Researcher: A loop aspartate offers its negative charge beside the helices and strands that form this site on the bacterial quinol monooxygenase YgiN. The binder is a nanobody.

Target sequence: MIKVIAKSFPKEGKVENILELSKELVKETLKENGCIKYEMYQDIKDPNVLIMIEEWETIEDLNSHMASEHFKRIVPKIGEYREKDSEISVCKKLI

Starting nanobody: DVQLVESGGGLVQPGGSLRLSCAASESLAGISLMAWYRQGPGEQRELVAVIFLNGTANYADSVKGRFTISRDNAKNMVYLLMSNLRPEDTAVYYCNRVGYNPWGQGTQVTVSS

Predicted complex (target, then binder):
Amino acid sequence: MIKVIAKSFPKEGKVENILELSKELVKETLKENGCIKYEMYQDIKDPNVLIMIEEWETIEDLNSHMASEHFKRIVPKIGEYREKDSEISVCKKLI
Amino acid sequence: DVQLVESGGGLVQPGGSLRLSCAASESLAGISLMAWYRQGPGEQRELVAVIFLNGTANYADSVKGRFTISRDNAKNMVYLLMSNLRPEDTAVYYCNRVGYNPWGQGTQVTVSS
């Protein structure tokens, strides 16, 4: 089981643009084999910080996700609304 | 926009080695994920290896133990060291900032006896 924590930083006033694109991304990603969880959160203290929480059965499932049609189509569009690159942690579960 | 130029491809015999290079036009120090993808004849582009800013790397099962991705943020370079090459590794290889457009022209790797 692989946990991914992806923190993203929208440009000023662009949170809604990212959310709209993310709805389709989440919908398509949840159809993927090995996708256990794919949910977006907003930091309570800083509404300009968005966090995607992902769980994958295997690292190969995560690799397939990053090569998927919906990833390659949607994620670059989201990237245009980010102030800077996302901070991404890929973790194995210990507890 | 970060421009990416792939190089280092060529013709090699099975069991051989190649090192692919990816030169970035701008600093990689703020770029979280860099990757190599490949596309064989008539195939979809597939992810081969990904490297994080902290140097952690993940690989497709088909290349594990044979390929090594690395990044040099000071020189704005990403590398793919390919060892024990097989005919099925024949493809155009692309370096990419994961989740961004556009794609470069790629570099052709041909593994043939």
């Amino acid at each position: 089981m692989i946990k991914v924590i992806a923190k993203s930083f929208p440009k000023e006033g662009k949170v809604e643009n990212i959310l709209e694109l993310s709805k389709e991304l989440v919908k398509e990603t949840l159809k993927e084999n090995g996708c256990i969880k794919y949910e977006m959160y907003q930091d309570i203290k800083d509404p300009n910080v968005l966090i995607m929480i992902e769980e994958w059965e295997t690292i190969e499932d995560l690799n397939s996700h990053m090569a998927s049609e919906h990833f390659k189509r949607i994620v670059p569009k989201i990237g245009e609304y980010r102030e800077k690159d996302s901070e991404i942690s890929v973790c194995k579960k210990l507890i | 926009d970060v421009q990416l130029v792939e190089s280092g491809g060529g013709l090699v015999q099975p069991g051989g080695s190649l090192r692919l290079s990816c030169a970035a036009s701008e600093s990689l120090a703020g770029i979280s994920l860099m990757a190599w993808y490949r596309q064989g004849p008539g195939e979809q582009r597939e992810l081969v290896a990904v490297i994080f800013l902290n140097g952690t790397a993940n690989y497709a099962d088909s290349v594990k133990g044979r390929f090594t991705i690395s990044r040099d943020n000071a020189k704005n370079m990403v590398y793919l060291l390919m060892s024990n090459l097989r005919p099925e590794d024949t493809a155009v290889y692309y370096c990419n900032r994961v989740g961004y457009n556009p794609w470069g022209q790629g570099t052709q790797v041909t593994v043939s006896s």

Modeller: Every structure and binding effect here is a computed prediction, not a measurement. Numbering runs sequentially along each chain, without an antibody scheme. That aspartate is target Asp85, initially met by binder Ser32, Arg97 and Tyr100.

Researcher: Binder Val98 in CDR3 rests against target Phe71. Is V98K a predicted improvement over the starting sequence?

Modeller: No, it's a large step backward. No reliable bound arrangement emerges, probably because a charged lysine suits this hydrophobic spot poorly.

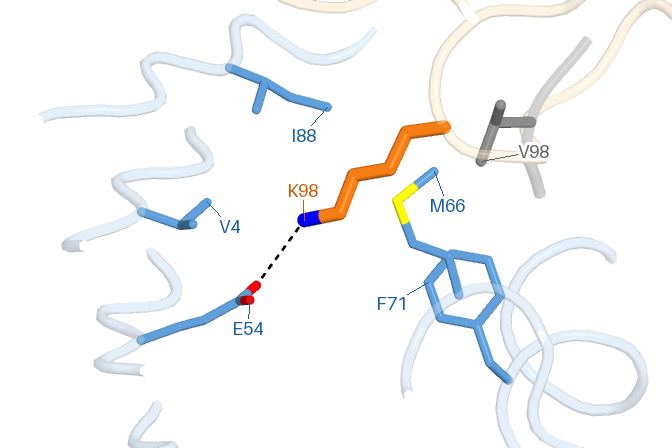
V98K is shown with the old side chain gray, the new one orange, and target residues including Met66, Phe71 and Ile88 blue. In every panel, a dashed line is a polar contact in that particular model; the description keeps to bonds found in a majority of the models.

Researcher: Binder Gly99 in CDR3 grazes target Phe71, Val75 and Pro76. Would the nanobody bind better or worse after G99R?

Modeller: Far worse, by prediction. Its placement becomes uncertain, suggesting there is no room for arginine.

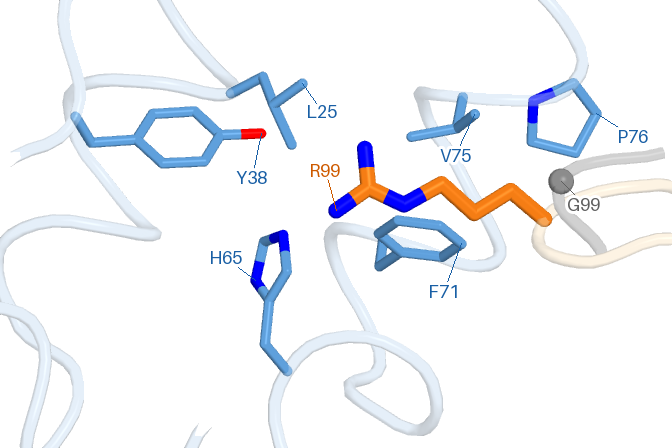
G99R is overlaid on the earlier pose near target Phe71, Val75 and Pro76.

Researcher: Binder Asn101 in CDR3 lies against target Pro76. Is N101Q neutral for binding?

Modeller: No, it's predicted to be strongly detrimental, with no dependable docking. Glutamine keeps the amide but adds a carbon, so reach may matter.

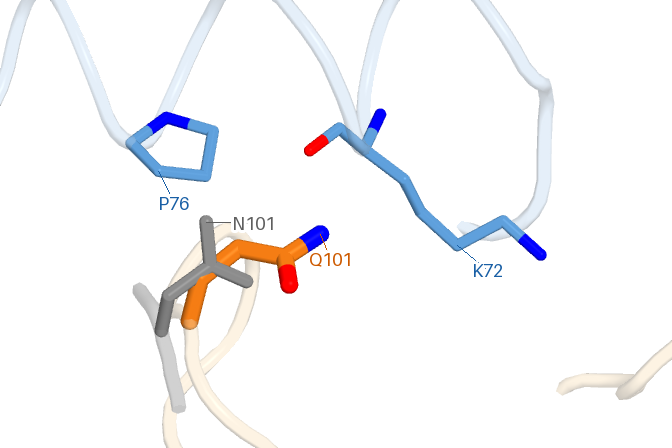
N101Q is overlaid on the earlier pose beside target Lys72 and Pro76.

Researcher: Binder Tyr100 in CDR3 touches target Gly79 and hydrogen-bonds to Arg82 and Asp85. Is Y100H an improvement?

Modeller: Yes, a predicted improvement, and it becomes the parent sequence. Histidine only brushes target Pro76, Arg82 and Asp85. A smaller ring may fit more easily, but these sparse contacts don't explain the gain.

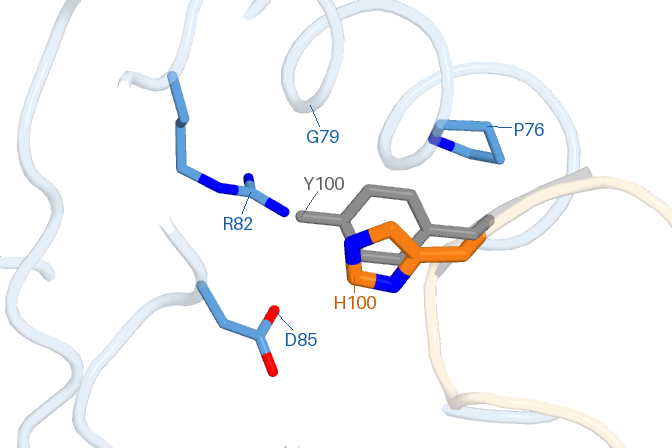
Y100H appears with target Pro76, Gly79, Arg82 and Asp85.

Researcher: Binder Asn58 in CDR2 leans on target Ile59. Would binding be better or worse after N58I?

Modeller: Worse, the prediction says. Isoleucine touches target Ile59 and Asn63, but binder framework Tyr37 loses its hydrogen bond to the target's Met66 backbone and its contact with Ala67. The branched side chain may shift how the nanobody sits.

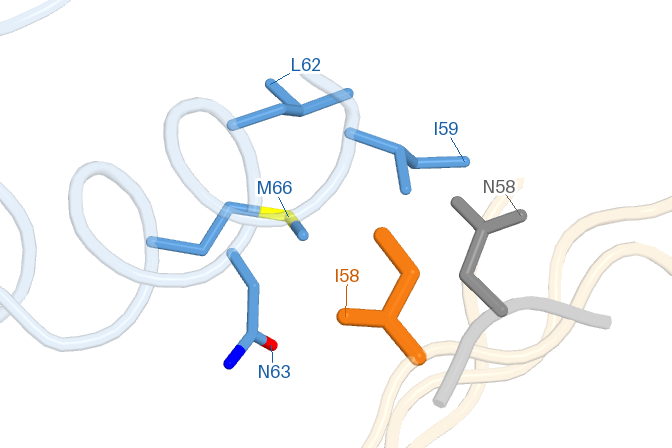
N58I appears with target Ile59, Leu62, Asn63 and Met66.

Researcher: N101G removes the binder side chain that meets target Pro76. Is that neutral?

Modeller: No, it's computed to be very detrimental. The complex is poorly defined, perhaps through lost packing and a looser CDR3. Both a longer and a smaller residue fall short of asparagine.

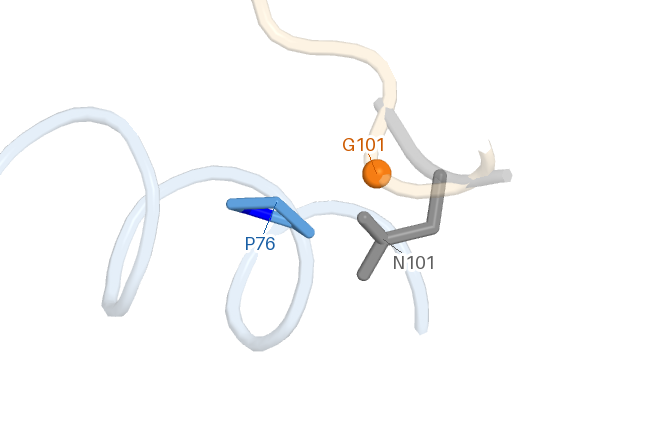
N101G appears beside target Pro76.

Researcher: In the parent sequence, CDR2 Phe52 sits against target Val90. Is F52Y an improvement?

Modeller: Yes, predicted binding improves, and the replacement is kept. Tyrosine retains the Val90 contact, while binder Asn58 gains a hydrogen bond to target Asn63. The added hydroxyl may subtly reposition CDR2 while the ring preserves its packing.

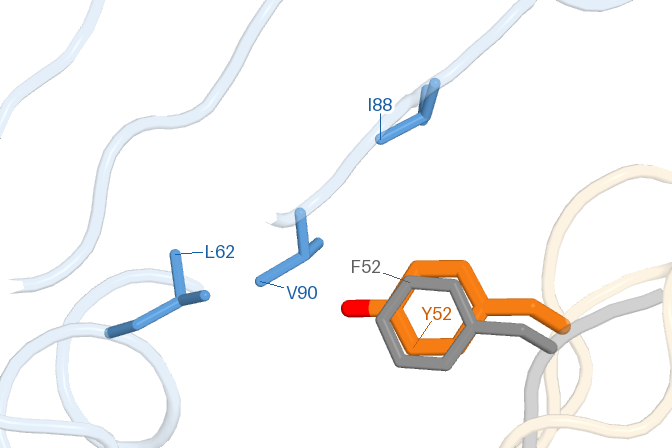
F52Y appears with target Leu62, Ile88 and Val90.

Researcher: Binder Ile31 in CDR1 has only glancing contact with target Asp85. Is binding better or worse after I31K?

Modeller: Neither, it's expected to be similar, so the parent sequence stands. Lysine also just skims Asp85 and forms no salt bridge. Merely placing an opposite charge nearby seems insufficient.

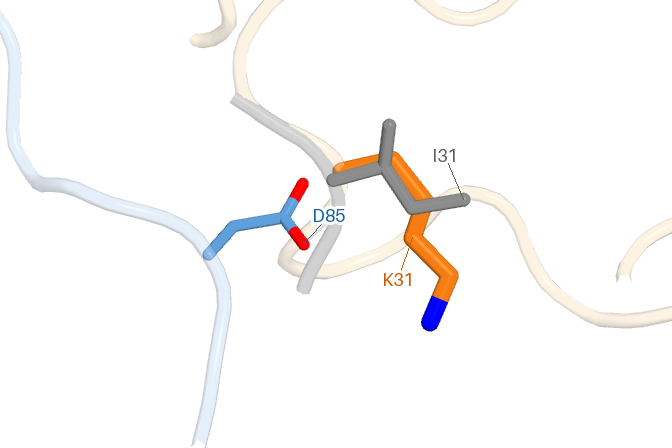
I31K appears beside target Asp85.

Researcher: Binder Arg97 in CDR3 forms a salt bridge with target Asp85. Is R97G a neutral change?

Modeller: No, it's highly detrimental in the prediction, leaving no trustworthy placement. Glycine cannot pair with the carboxylate, which likely removes an anchor, and it may also loosen the loop.

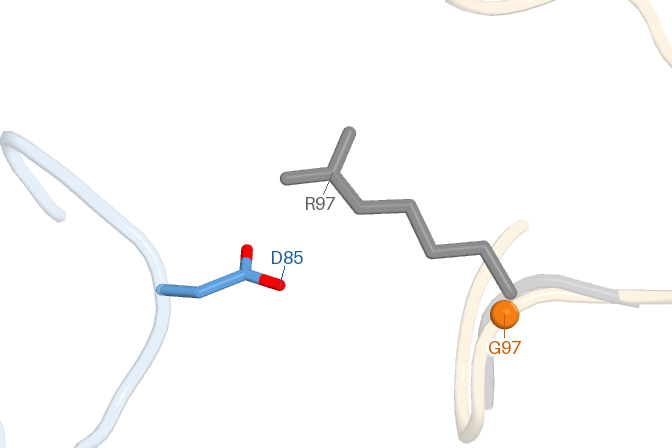
R97G is overlaid on the earlier pose beside target Asp85.

Researcher: Binder Tyr52 contacts target Val90. Is Y52W an improvement over the parent sequence?

Modeller: No, it's a big predicted step backward. Tryptophan still meets Val90. In the binder framework, Lys64 gains a salt bridge to target Glu60, while Asp61 loses its backbone hydrogen bond to that residue. The larger ring may displace the binder, at a cost the new bridge cannot offset.

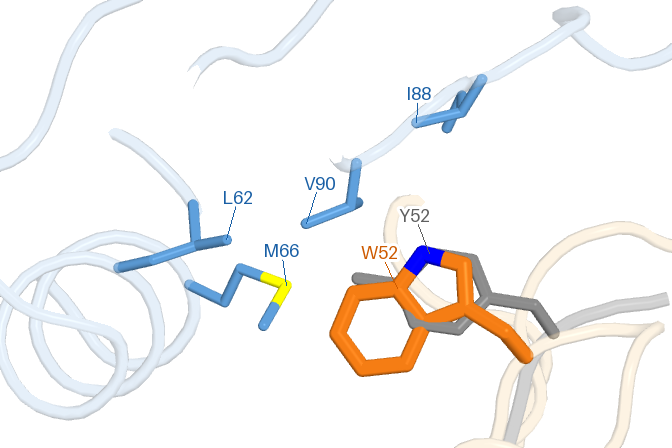
Y52W appears with target Leu62, Met66, Ile88 and Val90.

Researcher: G99A adds a methyl where the binder skims target Phe71, Val75 and Pro76. Would it bind better or worse?

Modeller: Much worse, as modelled, with no settled binding position. Even a methyl may crowd this spot, or the loop may need backbone angles that only glycine adopts easily.

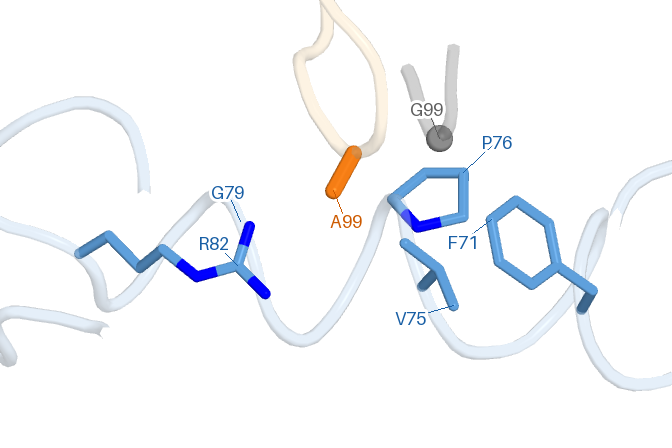
G99A appears among target residues including Phe71, Val75 and Pro76.

Researcher: G99N puts a polar amide at that same lightly touching binder position. Is it neutral?

Modeller: No, the predicted harm is large, and the docking is unreliable. Asparagine tolerates some glycine-like backbone angles, but its bulk and polarity may clash with this nonpolar patch.

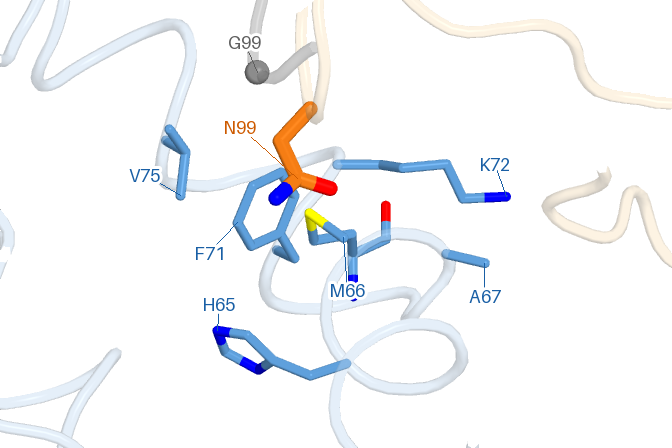
G99N is overlaid on the earlier pose near target Met66, Phe71 and Val75.

Researcher: I31A trims the CDR1 isoleucine that hardly reaches target Asp85. Is it an improvement?

Modeller: Yes, computed binding improves, and Ala31 joins the parent sequence. Contact with Asp85 stays marginal, so it doesn't account for the result. Since lysine only matches isoleucine, smallness may help CDR1 settle.

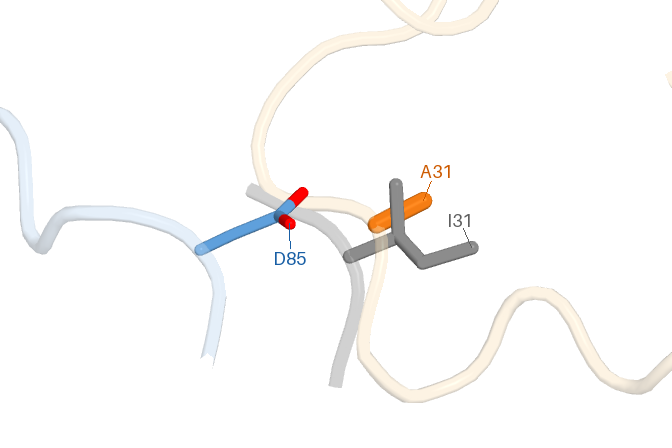
I31A appears beside target Asp85.

Researcher: G99L offers a hydrophobic side chain where binder Gly99 brushes target Phe71, Val75 and Pro76. Better or worse?

Modeller: Far worse, by prediction. No convincing complex forms. Leucine matches the patch chemically, so the obstacle is probably space or loop shape.

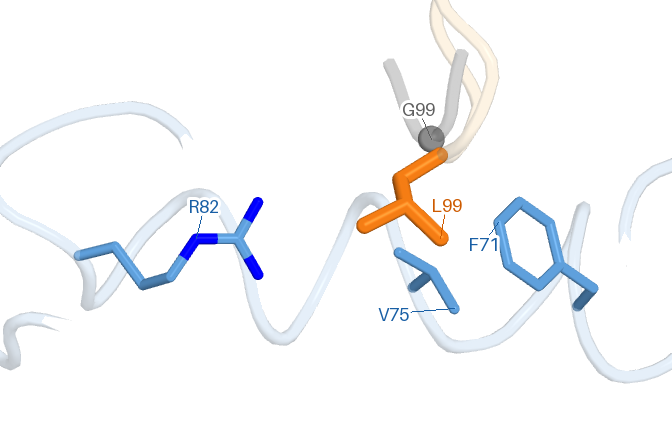
G99L is overlaid on the earlier pose near target Phe71, Val75 and Arg82.

Researcher: G99W swaps that glycine's faint contact with target Phe71 and its neighbours for a broad aromatic ring. Is that neutral?

Modeller: No, it's predicted to be severely detrimental. The binder has no clear seat, as one might expect if even alanine cannot fit.

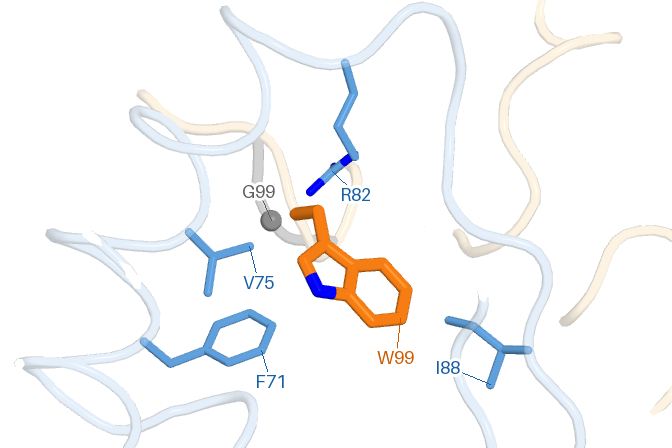
G99W is overlaid on the earlier pose near target Phe71, Val75, Arg82 and Ile88.

Researcher: Is G99Y, with a hydroxyl-bearing ring where the binder grazes the same patch, an improvement?

Modeller: No, it's a major step backward in modelled binding. The arrangement is again doubtful, consistent with a need for glycine's size or flexibility.

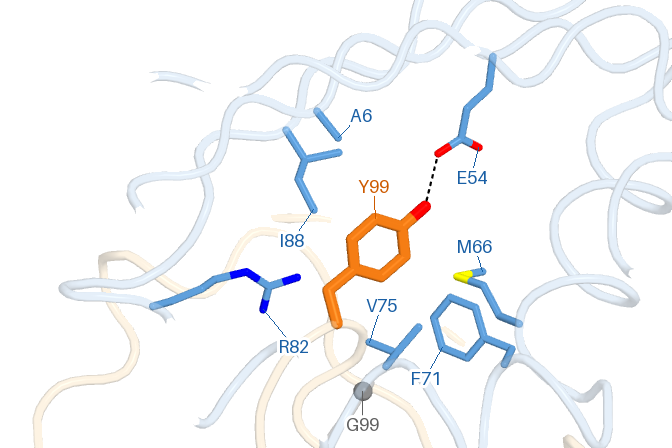
G99Y appears among target residues including Met66, Phe71, Val75 and Arg82.

Researcher: Binder Leu33 in CDR1 presses against target Ile88. Would binding be better or worse after L33A?

Modeller: Better, the prediction says, and the replacement is carried forward. Alanine makes no persistent target contact. The backbone of binder Tyr59 now hydrogen-bonds to target Asn63, while binder Asn58 loses its bond there. Removing bulk may let the neighbouring surface seat more comfortably.

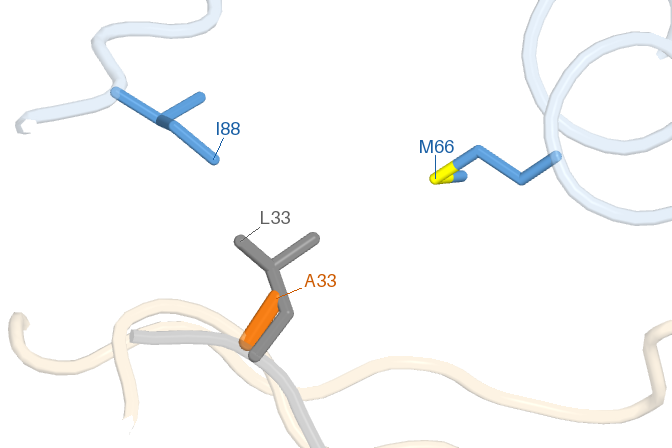
L33A appears with target Met66 and Ile88.

Researcher: N58D gives a negative charge to the binder residue resting on target Ile59. Is it neutral for binding?

Modeller: No, it's predicted to be very detrimental, with no credible pose. Aspartate is close to asparagine in shape, so the likely cost is charge against a hydrophobic residue, possibly compounded by nearby target Glu60.

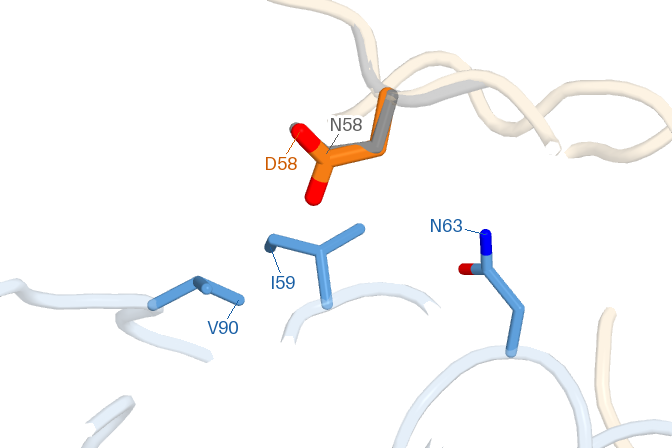
N58D is overlaid on the earlier pose near target Ile59, Asn63 and Val90.

Researcher: Binder Ser32 in CDR1 hydrogen-bonds through its backbone to target Asp85, and through its hydroxyl to the backbone of target Ser86. Is S32H an improvement?

Modeller: No, predicted binding falls sharply, and the binder cannot be placed with confidence. Histidine is probably too bulky to reproduce serine's close approach to the target backbone.

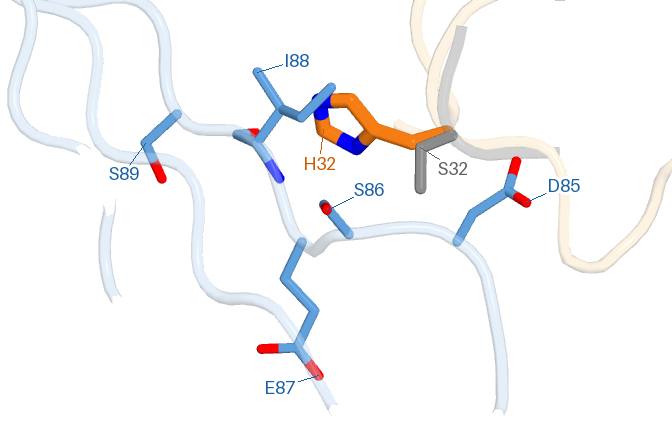
S32H is overlaid on the earlier pose beside target Asp85 through Ser89.

Researcher: Which design comes out best overall?

Modeller: The one carrying I31A/L33A/F52Y/Y100H, which has a confidently modelled interface and is predicted to bind far better than the start.

Its sequence is: DVQLVESGGGLVQPGGSLRLSCAASESLAGASAMAWYRQGPGEQRELVAVIYLNGTANYADSVKGRFTISRDNAKNMVYLLMSNLRPEDTAVYYCNRVGHNPWGQGTQVTVSS

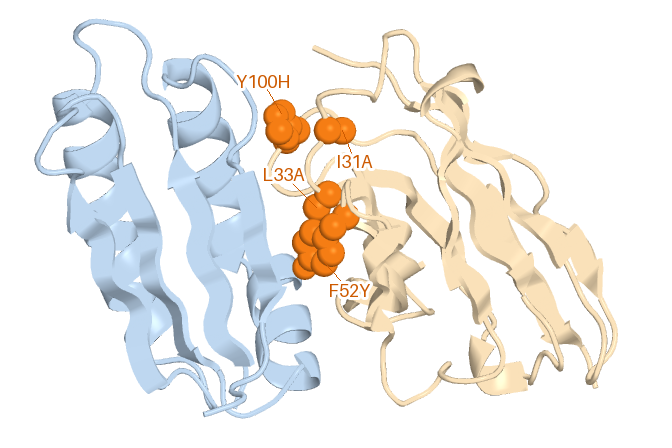
The whole final complex shows the target in pale blue and the binder in pale orange, with the side chains of I31A/L33A/F52Y/Y100H as orange spheres.

Researcher: What does this target want from a binder?

Modeller: The predictions favor polar partners around target Asp85: a salt bridge from binder Arg97, a backbone hydrogen bond from small Ser32 and, in the final complex, a hydrogen bond from His100.

Along the helices, they favor closely fitted packing. Hydrophobic binder Val98 meets target Met66 and Phe71, while uncharged binder Asn101 and Asn58 meet target Pro76 and Ile59 respectively. Framework Tyr37, Leu47 and Trp103 also touch the helices, though no trial tests them. Against the target's strand residues Ile88 and Val90, binder position 52 does best with tyrosine, and alanine is preferred at binder positions 31 and 33.

They argue against replacing binder Gly99 or Asn101, stripping Arg97, enlarging Ser32, or introducing tryptophan at 52, lysine at 98, or isoleucine or aspartate at 58. Overall, they favor keeping the polar anchors and trimming nearby bulk.